The target is cytochrome b5 from Flammeovirga. The site addressed by this antibody Fv is mostly loop, with a polar stretch, a central segment mixing basic and hydrophobic side chains, and the edge of a helix. All structures and binding effects here come from computation, and only experiments could confirm them.

Target sequence: MEKITRSQLSLRNGQDKEEIWVAFEGKVYDMSNSRLWKNGKHYEHWAGQDLTPEMKDAPHTAFVFDKFDPIGELVD

Starting antibody: VH: EVQLVESGGGLVKPGGSLRLSCAASGFTFSSYWMSWVRQTPEKRLEWVATIRQLGKTKYFPDSVQGRFTISRDNAKNSLYLQMNSLRAEDTAVYYCARDGDYTSPEDEDSWGQGTTVTVSS VL: DIVMTQTPLSLSVTPGQPASISCKSSQSLLDQEGANILNWYLQKPGQSPQLLIYLASKRASGVPDRFSGSGSGTDFTLKISRVEAEDVGVYYCLQDLKVPYTFGGGTKVEIK

Co-folded model of the target and the binder:
């Protein structure tokens, strides 16, 4: 599985680069084709981040990523 | 407060070309996907093109693929549609639209007033 | 392509009476997150289309609560609980799930 650094992730927020990537529980997901992530934003959350802390307390929002195959593992 | 003003419409012969412009104000233009949607004389709405924030990713339906080009100039808050090889079926009112964010109420989609393109011999 | 079918084509309503418009899609509009990527627009006479309902059931800013959207998957309904004179125009549904994004054919609402 590809290793993705926090610096690579942070640019893929749909604003600095057009890719829309999100990390959750050590995995990185490409949300670029998700209509709910248009413009790099999903409710109060911005792409290009590790959203594990923000989404851990809302299990059915975390369920969203179960439907996607990760594109890599988040590393430092 | 969001304002989108289209221009550049007119009468053109089949096979001709036309460039539409859209001036945006009242929002951070560079933060949004932008689209063109057209309305035919029969009042059908047809999506025409979408462009992402940096102008690198673009989407088109087959009906205009290869004939139309979408572009943006974020420094000028402007969206463009270059239309080539025009056909009679391209006759429509062309709307500039800011693509809405489904998850923020202040970022809903918004449409301009439209500019009329007529393709006729 | 996803085909969007609206019925009826037109509707003549006595003021204060309810109205209902159907939109059916040839494929499911549920995304991987369980959201129905279906919007409703109203085009009033002489105006550009304006958003009424997004994600099948959420009202856009400033839209009165007499407008409601419902449905899931392939079958969607826009309801107006009591039609007012300002509600006349053409209503369109849009699927925004898959390229090419496609609109329904429109439903004209008139006051009789």
């Amino acid at each position: 599985m590809e290793k993705i650094t926090r610096s690579q992730l942070s640019l893929r927020n749909g604003q600095d680069k057009e890719e829309i990537w999100v990390a959750f529980e050590g995995k990185v997901y490409d949300m670029s084709n998700s209509r709910l992530w248009k413009n790099g934003k999903h409710y109060e959350h911005w792409a290009g981040q590790d959203l594990t802390p923000e989404m851990k307390d809302a299990p059915h929002t975390a369920f969203v990523f179960d439907k996607f195959d990760p594109i890599g593992e988040l590393v430092d | 407060e969001v304002q989108l003003v289209e221009s550049g419409g007119g009468l053109v012969k089949p096979g001709g070309s036309l460039r539409l412009s859209c001036a945006a104000s009242g929002f951070t233009f560079s933060s949004y996907w932008m689209s063109w949607v057209r309305q035919t004389p029969e009042k059908r709405l047809e999506w025409v093109a979408t462009i992402r924030q940096l102008g690198k990713t673009k989407y088109f339906p087959d009906s205009v693929q290869g004939r139309f080009t979408i572009s943006r100039d974020n420094a000028k808050n402007s969206l463009y549609l270059q239309m080539n090889s025009l056909r009679a079926e391209d006759t429509a009112v062309y709307y500039c639209a800011r693509d809405g964010d489904y998850t923020s109420p202040e970022d809903e989609d918004s449409w301009g007033q439209g500019t009329t393109v007529t393709v006729s011999s | 392509d996803i085909v969007m079918t609206q019925t009826p084509l037109s509707l003549s309503v006595t003021p204060g009476q309810p109205a209902s418009i159907s939109c059916k899609s040839s494929q499911s509009l549920l995304d991987q997150e369980g959201a129905n990527i279906l919007n409703w627009y109203l085009q009033k006479p002489g105006q550009s289309p304006q958003l009424l309902i997004y994600l099948a059931s959420k009202r856009a800013s400033g839209v009165p609560d007499r407008f409601s959207g419902s449905g899931s998957g392939t079958d969607f309904t826009l309801k107006i609980s009591r039609v007012e004179a300002e509600d006349v125009g053409v209503y369109y549904c849009l699927q925004d799930l898959k390229v090419p994004y496609t609109f329904g054919g429109g439903t004209k609402v008139e006051i009789k």

Antibody residues carry H: for the heavy chain or L: for the light chain and are numbered sequentially along each, while unprefixed residues belong to the target. At the start, CDR-H2 surrounds E18, CDR-H3 lies against R35, L36, K38, H42 and Y43, and L:D96 forms salt bridges with R35 and K38. Each mutant is compared with its parent, the best design so far.

With L:L97→T + L:Y101→F in CDR-L3, computed binding stays about level, and the parent is kept. Leucine and threonine at L:97 both just graze R35. Phenylalanine at L:101 preserves the ring's contact with R35 but lacks the hydroxyl that hydrogen-bonded to it, which suggests that this bond contributes little.

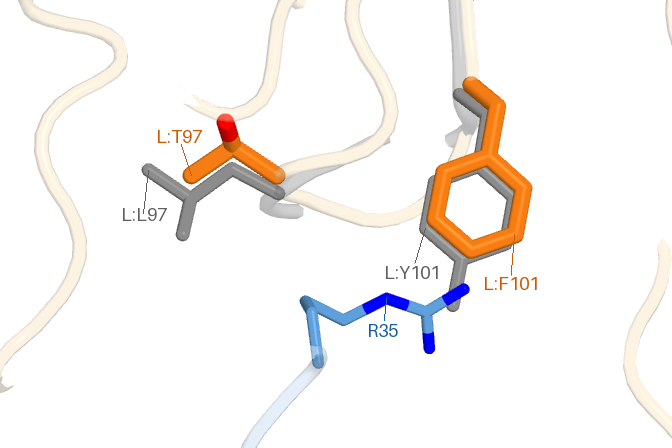
L:Y101→F + L:L97→T beside R35, with old side chains gray, new ones orange and target residues blue. Here and below, any dashes link polar atoms that lie close in one sampled model; the text goes by what most predictions agree on, which may be fewer bonds.

The swap L:V99→E, also in CDR-L3, is favored by the calculation, and this mutant becomes the parent. Neither valine nor glutamate holds a steady contact with the target here. An extra negative charge may suit a loop facing R35 and K38, but no direct interaction accounts for the gain.

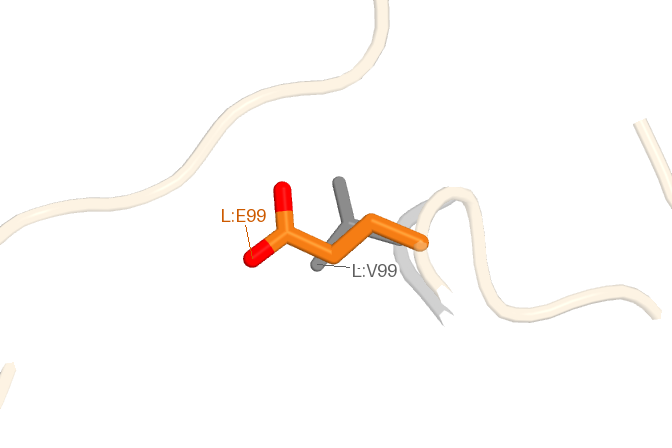
L:V99→E, with no target residue near enough to draw.

H:G100→L in CDR-H3 leaves computed binding essentially unchanged and is not adopted. The glycine backbone hydrogen-bonds to K38, whereas leucine only brushes that residue. The position apparently has room for a side chain, though this one adds nothing useful.

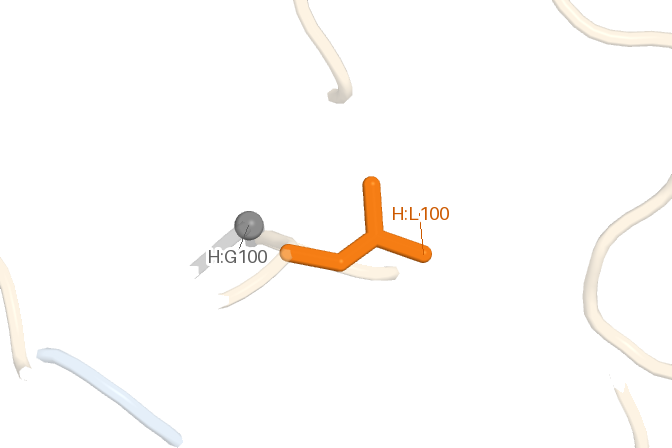
H:G100→L, with no target residue within drawing range.

For L:L55→F in CDR-L2, computed binding goes down sharply. The parent's leucine rests against L36, and the mutant cannot be placed on the target with confidence. Both side chains are hydrophobic, so the likely difficulty is shape: a broad, rigid ring may not fit where a branched chain does.

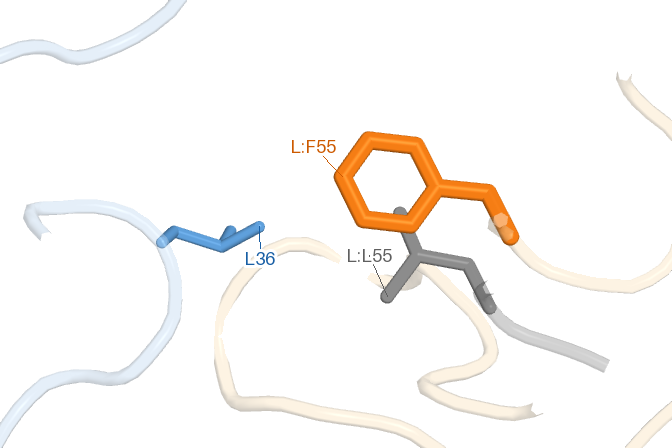
L:L55→F next to target L36.

The pair H:R52→S + H:D99→T, in CDR-H2 and CDR-H3, is disfavored. Arginine lies along E18 and hydrogen-bonds to its backbone, while serine offers just a side-chain bond. Threonine adds a backbone bond to N39, which aspartate hardly reached. Among other rearrangements, H:W33 loses its packing against N39 and H:Y102 against K38. Reduced packing may outweigh the new bonds, but neither swap can be singled out.

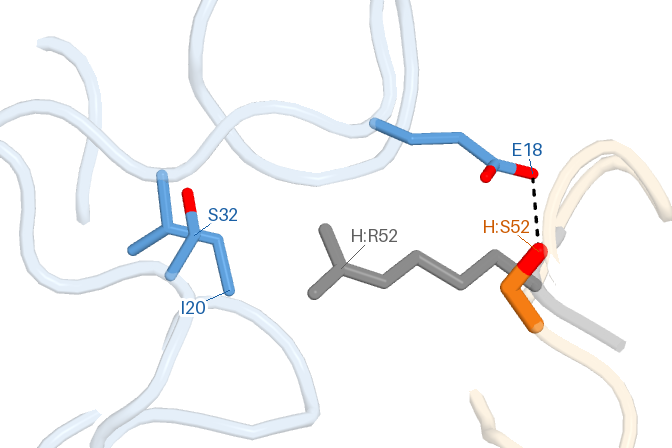
H:R52→S with E18, I20 and S32.

With H:Y32→K in CDR-H1 + L:K98→Q in CDR-L3, computed binding goes up, and both swaps join L:V99→E in the parent. H:32 only skims N39 before and after, and L:98 has no lasting target contact in either form. H:S31 even loses a hydrogen bond to Q15. The contacts do not explain the improvement or show which swap supplies it.

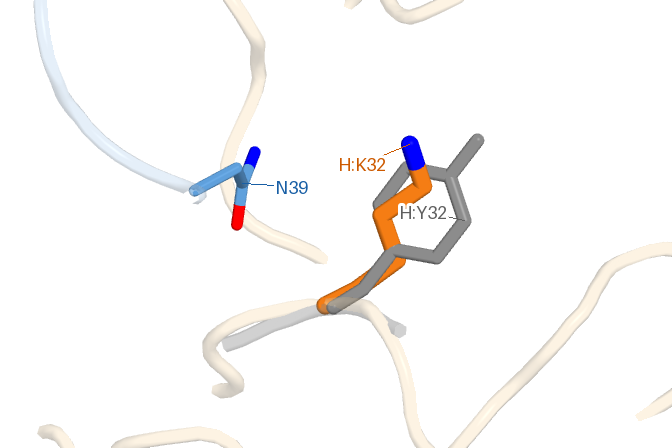
H:Y32→K near N39.

The calculation meets H:S31→D + H:Y102→F with a large drop in predicted binding. In CDR-H1, aspartate keeps serine's backbone bond to Q15 and adds packing there. In CDR-H3, phenylalanine covers R35 and L36 as tyrosine did. Elsewhere, H:R52 loses a hydrogen bond to S32. These changes look small for such a penalty, which could come from the added charge, the missing hydroxyl or both.

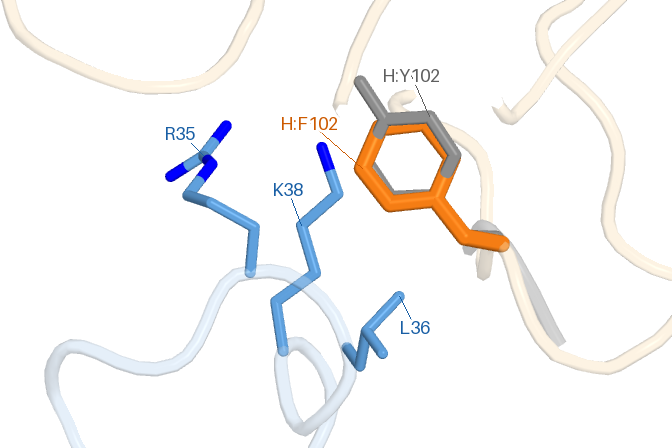
H:Y102→F with R35, L36 and K38.

H:Y102→F + H:T103→I, both in CDR-H3, is strongly disfavored. The ring again stays on R35 and L36. Isoleucine remains against H42 and Y43 and trades L36 for K41, but it cannot make threonine's hydrogen bond to the Y43 backbone. That loss is a plausible cost. H:Y102→F is also suspect, being shared with the previous mutant, although neither pair isolates it.

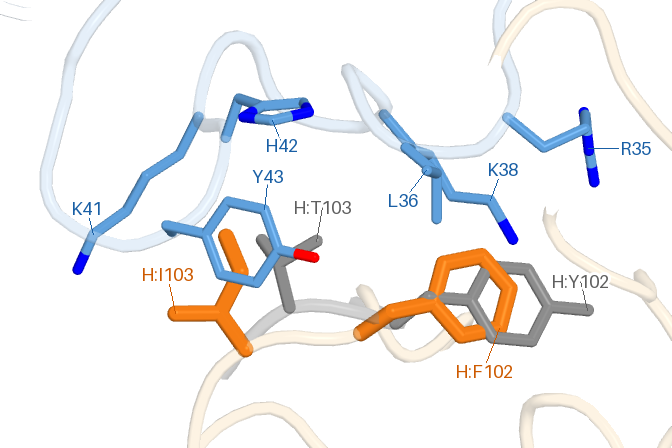
H:T103→I + H:Y102→F among R35, L36, K38, K41, H42 and Y43.

After H:W33→E in CDR-H1, computed binding goes down. Glutamate keeps the backbone bond to N39 and gains a salt bridge with R35, but tryptophan's packing against K38 disappears. So do the H:D99 salt bridge with K38 and the hydrogen bonds from H:R52 to S32 and H:Q53 to G14. The large ring seems to organize its surroundings in a way that one new charge pair cannot replace.

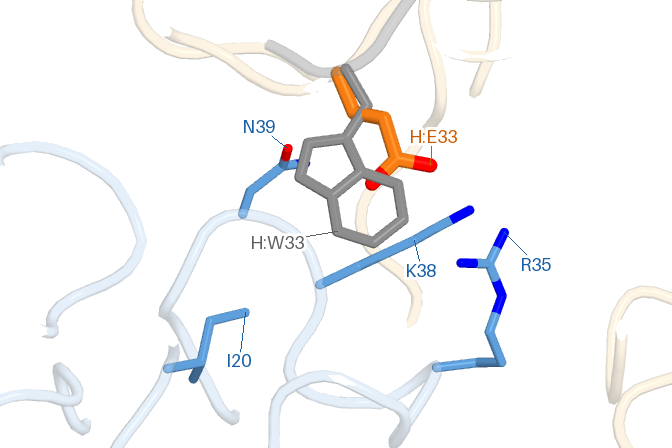
H:W33→E with I20, R35, K38 and N39.

L:Y101→R in CDR-L3 raises computed binding and is carried into the parent. Tyrosine's packing and hydrogen bond with R35 give way to a positive charge near R35 and K38, ordinarily a repulsive arrangement. Meanwhile, H:R52 exchanges its bonds to the E18 backbone and S32 side chain for bonds to N33 and the S32 backbone, and it too sits near R35. This reorganization may help, and nearby L:D96 and L:E99 may offset the charge, but the contacts give no clear explanation.

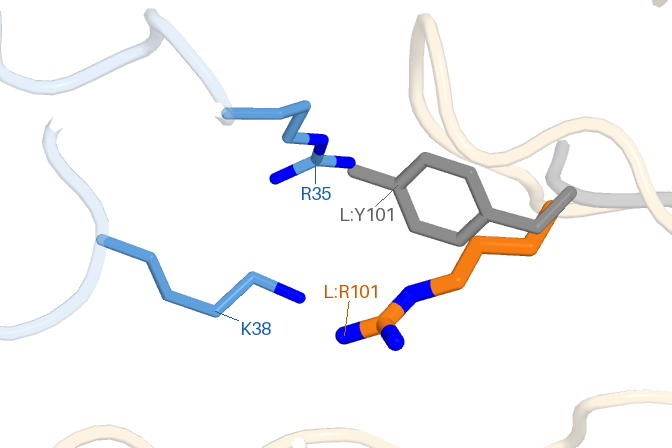
L:Y101→R beside R35 and K38.

Combining H:R52→D in CDR-H2 + L:D31→Y in CDR-L1 sends computed binding far down, with no reliable bound arrangement. In the parent, H:R52 touches E18, S32 and N33, while L:D31 makes only glancing contact with L36. Aspartate at H:52 would have less reach and could repel E18. Both mutants that replace this arginine lose ground, though each includes a second swap that could be responsible.

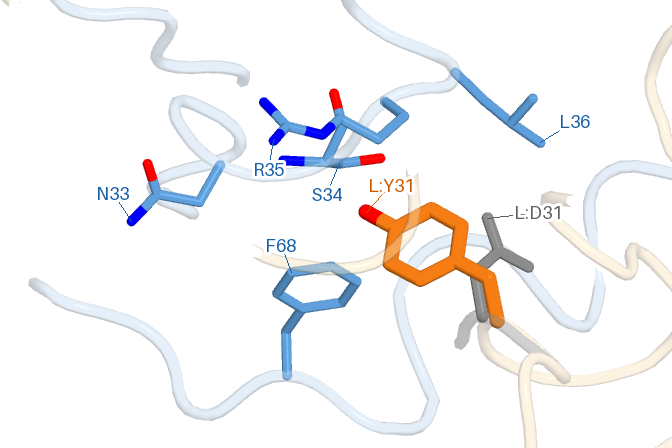
L:D31→Y laid onto the parent's pose, with N33, S34, R35, L36 and F68.

L:Q32→E in CDR-L1 is heavily disfavored by the calculation. Glutamine lies against K67 and F68, whereas glutamate contacts V64 and hydrogen-bonds to H42 as the antibody shifts on the target. Some new heavy-chain contacts appear, but H:S31 loses its backbone bond to Q15 and H:R52 its bond to N33. The two side chains are nearly the same size, so exchanging a neutral amide for a charge probably drives the disruption.

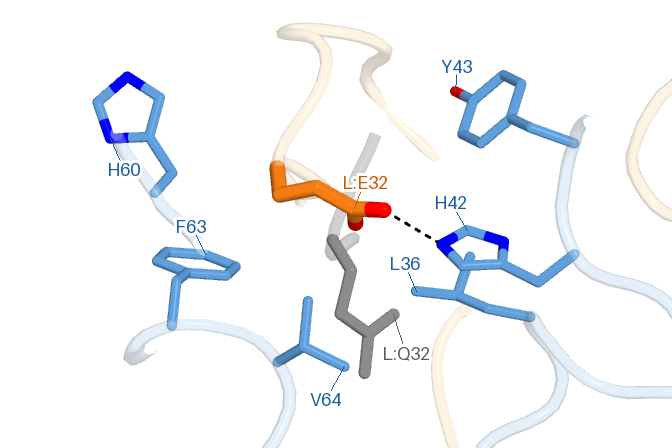
L:Q32→E with the parent laid onto the new pose, showing L36, H42, Y43, H60, F63 and V64.

With H:L54→D in CDR-H2, computed binding falls steeply. Leucine leans on K17 and E18 while its backbone hydrogen-bonds to E18, and the mutant yields no trustworthy complex. Aspartate might seem a partner for K17, but it likely sacrifices nonpolar contact and puts a negative charge in the very loop that holds E18.

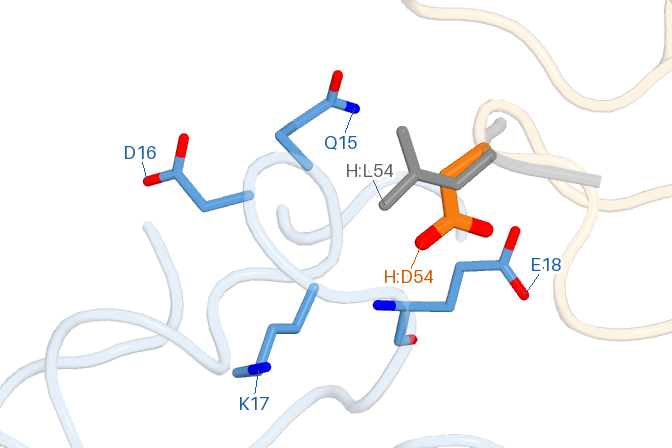
H:L54→D laid onto the parent's pose, beside Q15, D16, K17 and E18.

The CDR-H3 pair H:G100→Q + H:D101→W lowers computed binding. H:100 stays at the fringe of K38. Tryptophan engages far more than aspartate did, lying against N39 and K41 and hydrogen-bonding to the backbones of K38 and K41. Neighboring residues gain contacts too, while L:D96 loses its packing against R35. That loss or strain in the loop might be the cost, but a busier interface evidently need not be a more favorable one.

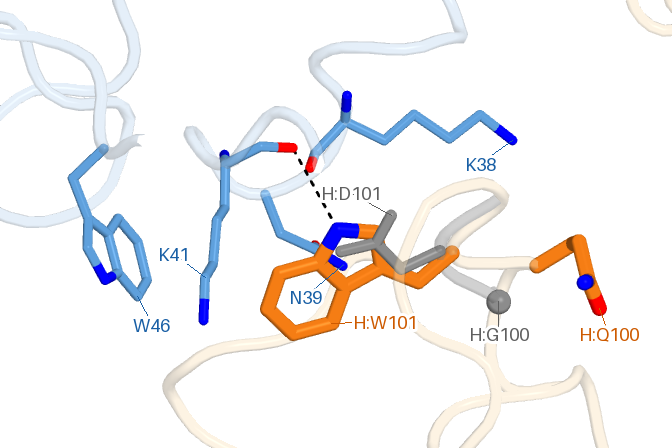
H:D101→W + H:G100→Q with K38, N39, K41 and W46.

H:E106→D, further along CDR-H3, makes no appreciable difference to the calculation, so the parent stays. Neither acid contacts the target consistently, and shortening the side chain preserves its charge. A new backbone bond from H:Q53 to E18 brings no evident benefit.

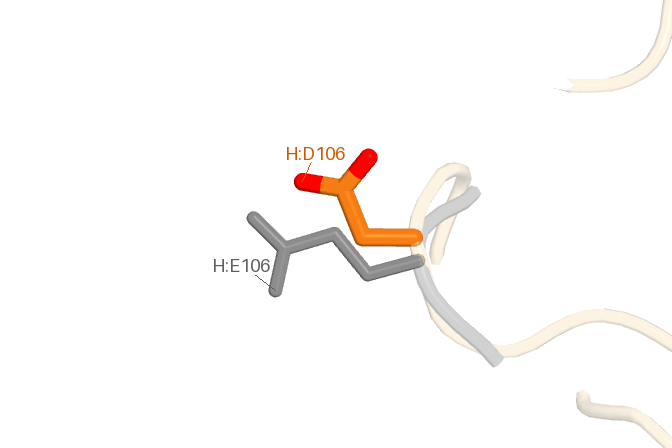
H:E106→D, with no target residue close enough to show.

For H:G100→D in CDR-H3, computed binding goes down by a wide margin. The parent's glycine only grazes K38, yet the mutant has no dependable placement. Since leucine was tolerated here in an earlier parent, bulk alone is an unlikely cause. A third acid between H:D99 and H:D101 may instead distort the loop, despite the nearby lysine.

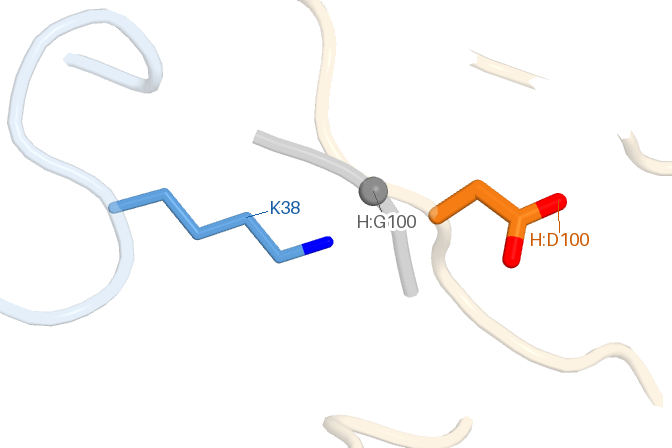
H:G100→D near K38.

L:Q32→I in CDR-L1 is strongly disfavored. Isoleucine sits against K67 and F68 just as glutamine does, and the loss of the H:R52 bond to N33 hardly explains so large an effect. With both an acid and a hydrophobic residue faring badly, this position appears to prefer glutamine's polar but uncharged side chain.

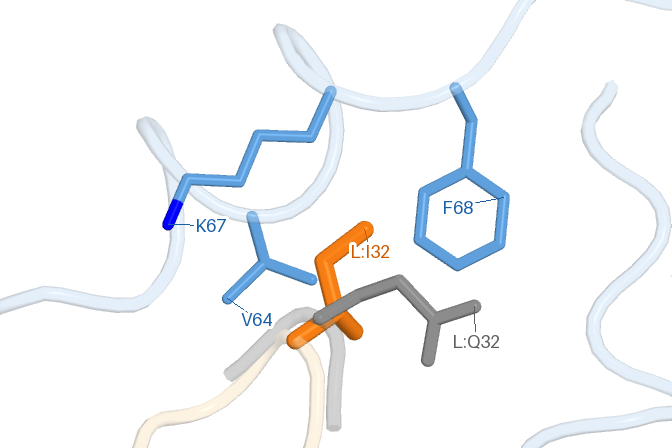
L:Q32→I with V64, K67 and F68.

L:I37→R, also in CDR-L1, brings computed binding sharply down. Isoleucine provides a nonpolar surface for the R35 side chain, and with arginine no convincing complex emerges. A longer, positively charged residue probably both crowds and repels R35. The acceptance of arginine at L:101 thus does not extend to every position around it.

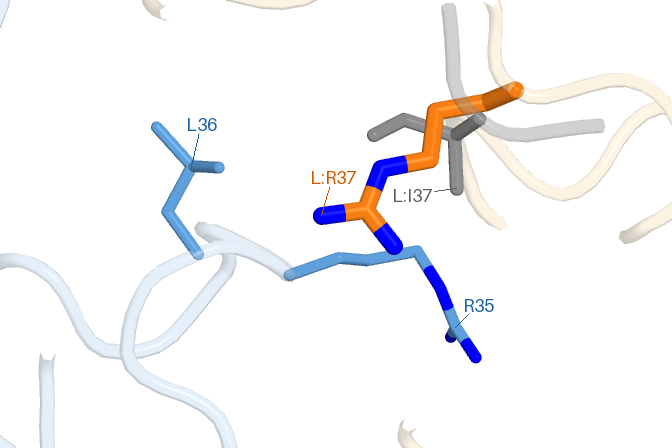
L:I37→R beside R35 and L36.

The best design overall carries H:Y32→K + L:K98→Q + L:V99→E + L:Y101→R. Its computed binding is far above that of the starting antibody, and its interface is predicted with moderate confidence.

Final antibody: VH: EVQLVESGGGLVKPGGSLRLSCAASGFTFSSKWMSWVRQTPEKRLEWVATIRQLGKTKYFPDSVQGRFTISRDNAKNSLYLQMNSLRAEDTAVYYCARDGDYTSPEDEDSWGQGTTVTVSS VL: DIVMTQTPLSLSVTPGQPASISCKSSQSLLDQEGANILNWYLQKPGQSPQLLIYLASKRASGVPDRFSGSGSGTDFTLKISRVEAEDVGVYYCLQDLQEPRTFGGGTKVEIK

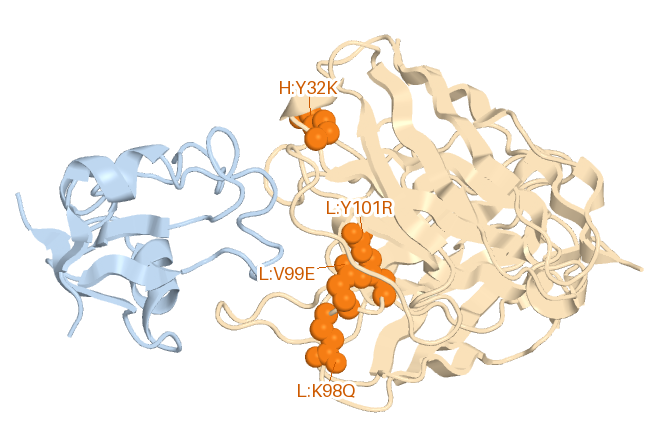
The final complex, with the target pale blue, the antibody pale orange and side chains that differ from the start as orange spheres.

The predictions favor a binder that surrounds R35, L36 and K38 with acids and closely fitting nonpolar surfaces. L:D96 pairs with both basic residues, and L:E99, initially without a steady contact, forms a salt bridge with R35 in the final model. Packing comes from aliphatic L:I37 and L:L55 and aromatic H:W33 and H:Y102. Arginine is favored at L:101, although the reason is uncertain.

On one flank, the favored design holds E18 through the backbone of H:54 to H:57, with hydrophobic H:L54 and long, hydrogen-bonding H:R52 alongside. On the other, it keeps the hydroxyl of H:T103 at the Y43 backbone and the neutral amide of L:Q32 against K67 and F68.

The calculations argue against acids at H:33, H:54, H:100 and L:32, as well as isoleucine at L:32, phenylalanine at L:55 and arginine at L:37. Paired swaps also suggest caution in replacing H:R52, H:Y102 or H:T103. They favor preserving this packing while adjusting charge in CDR-L3, a loop altered in every mutant that improved on its parent.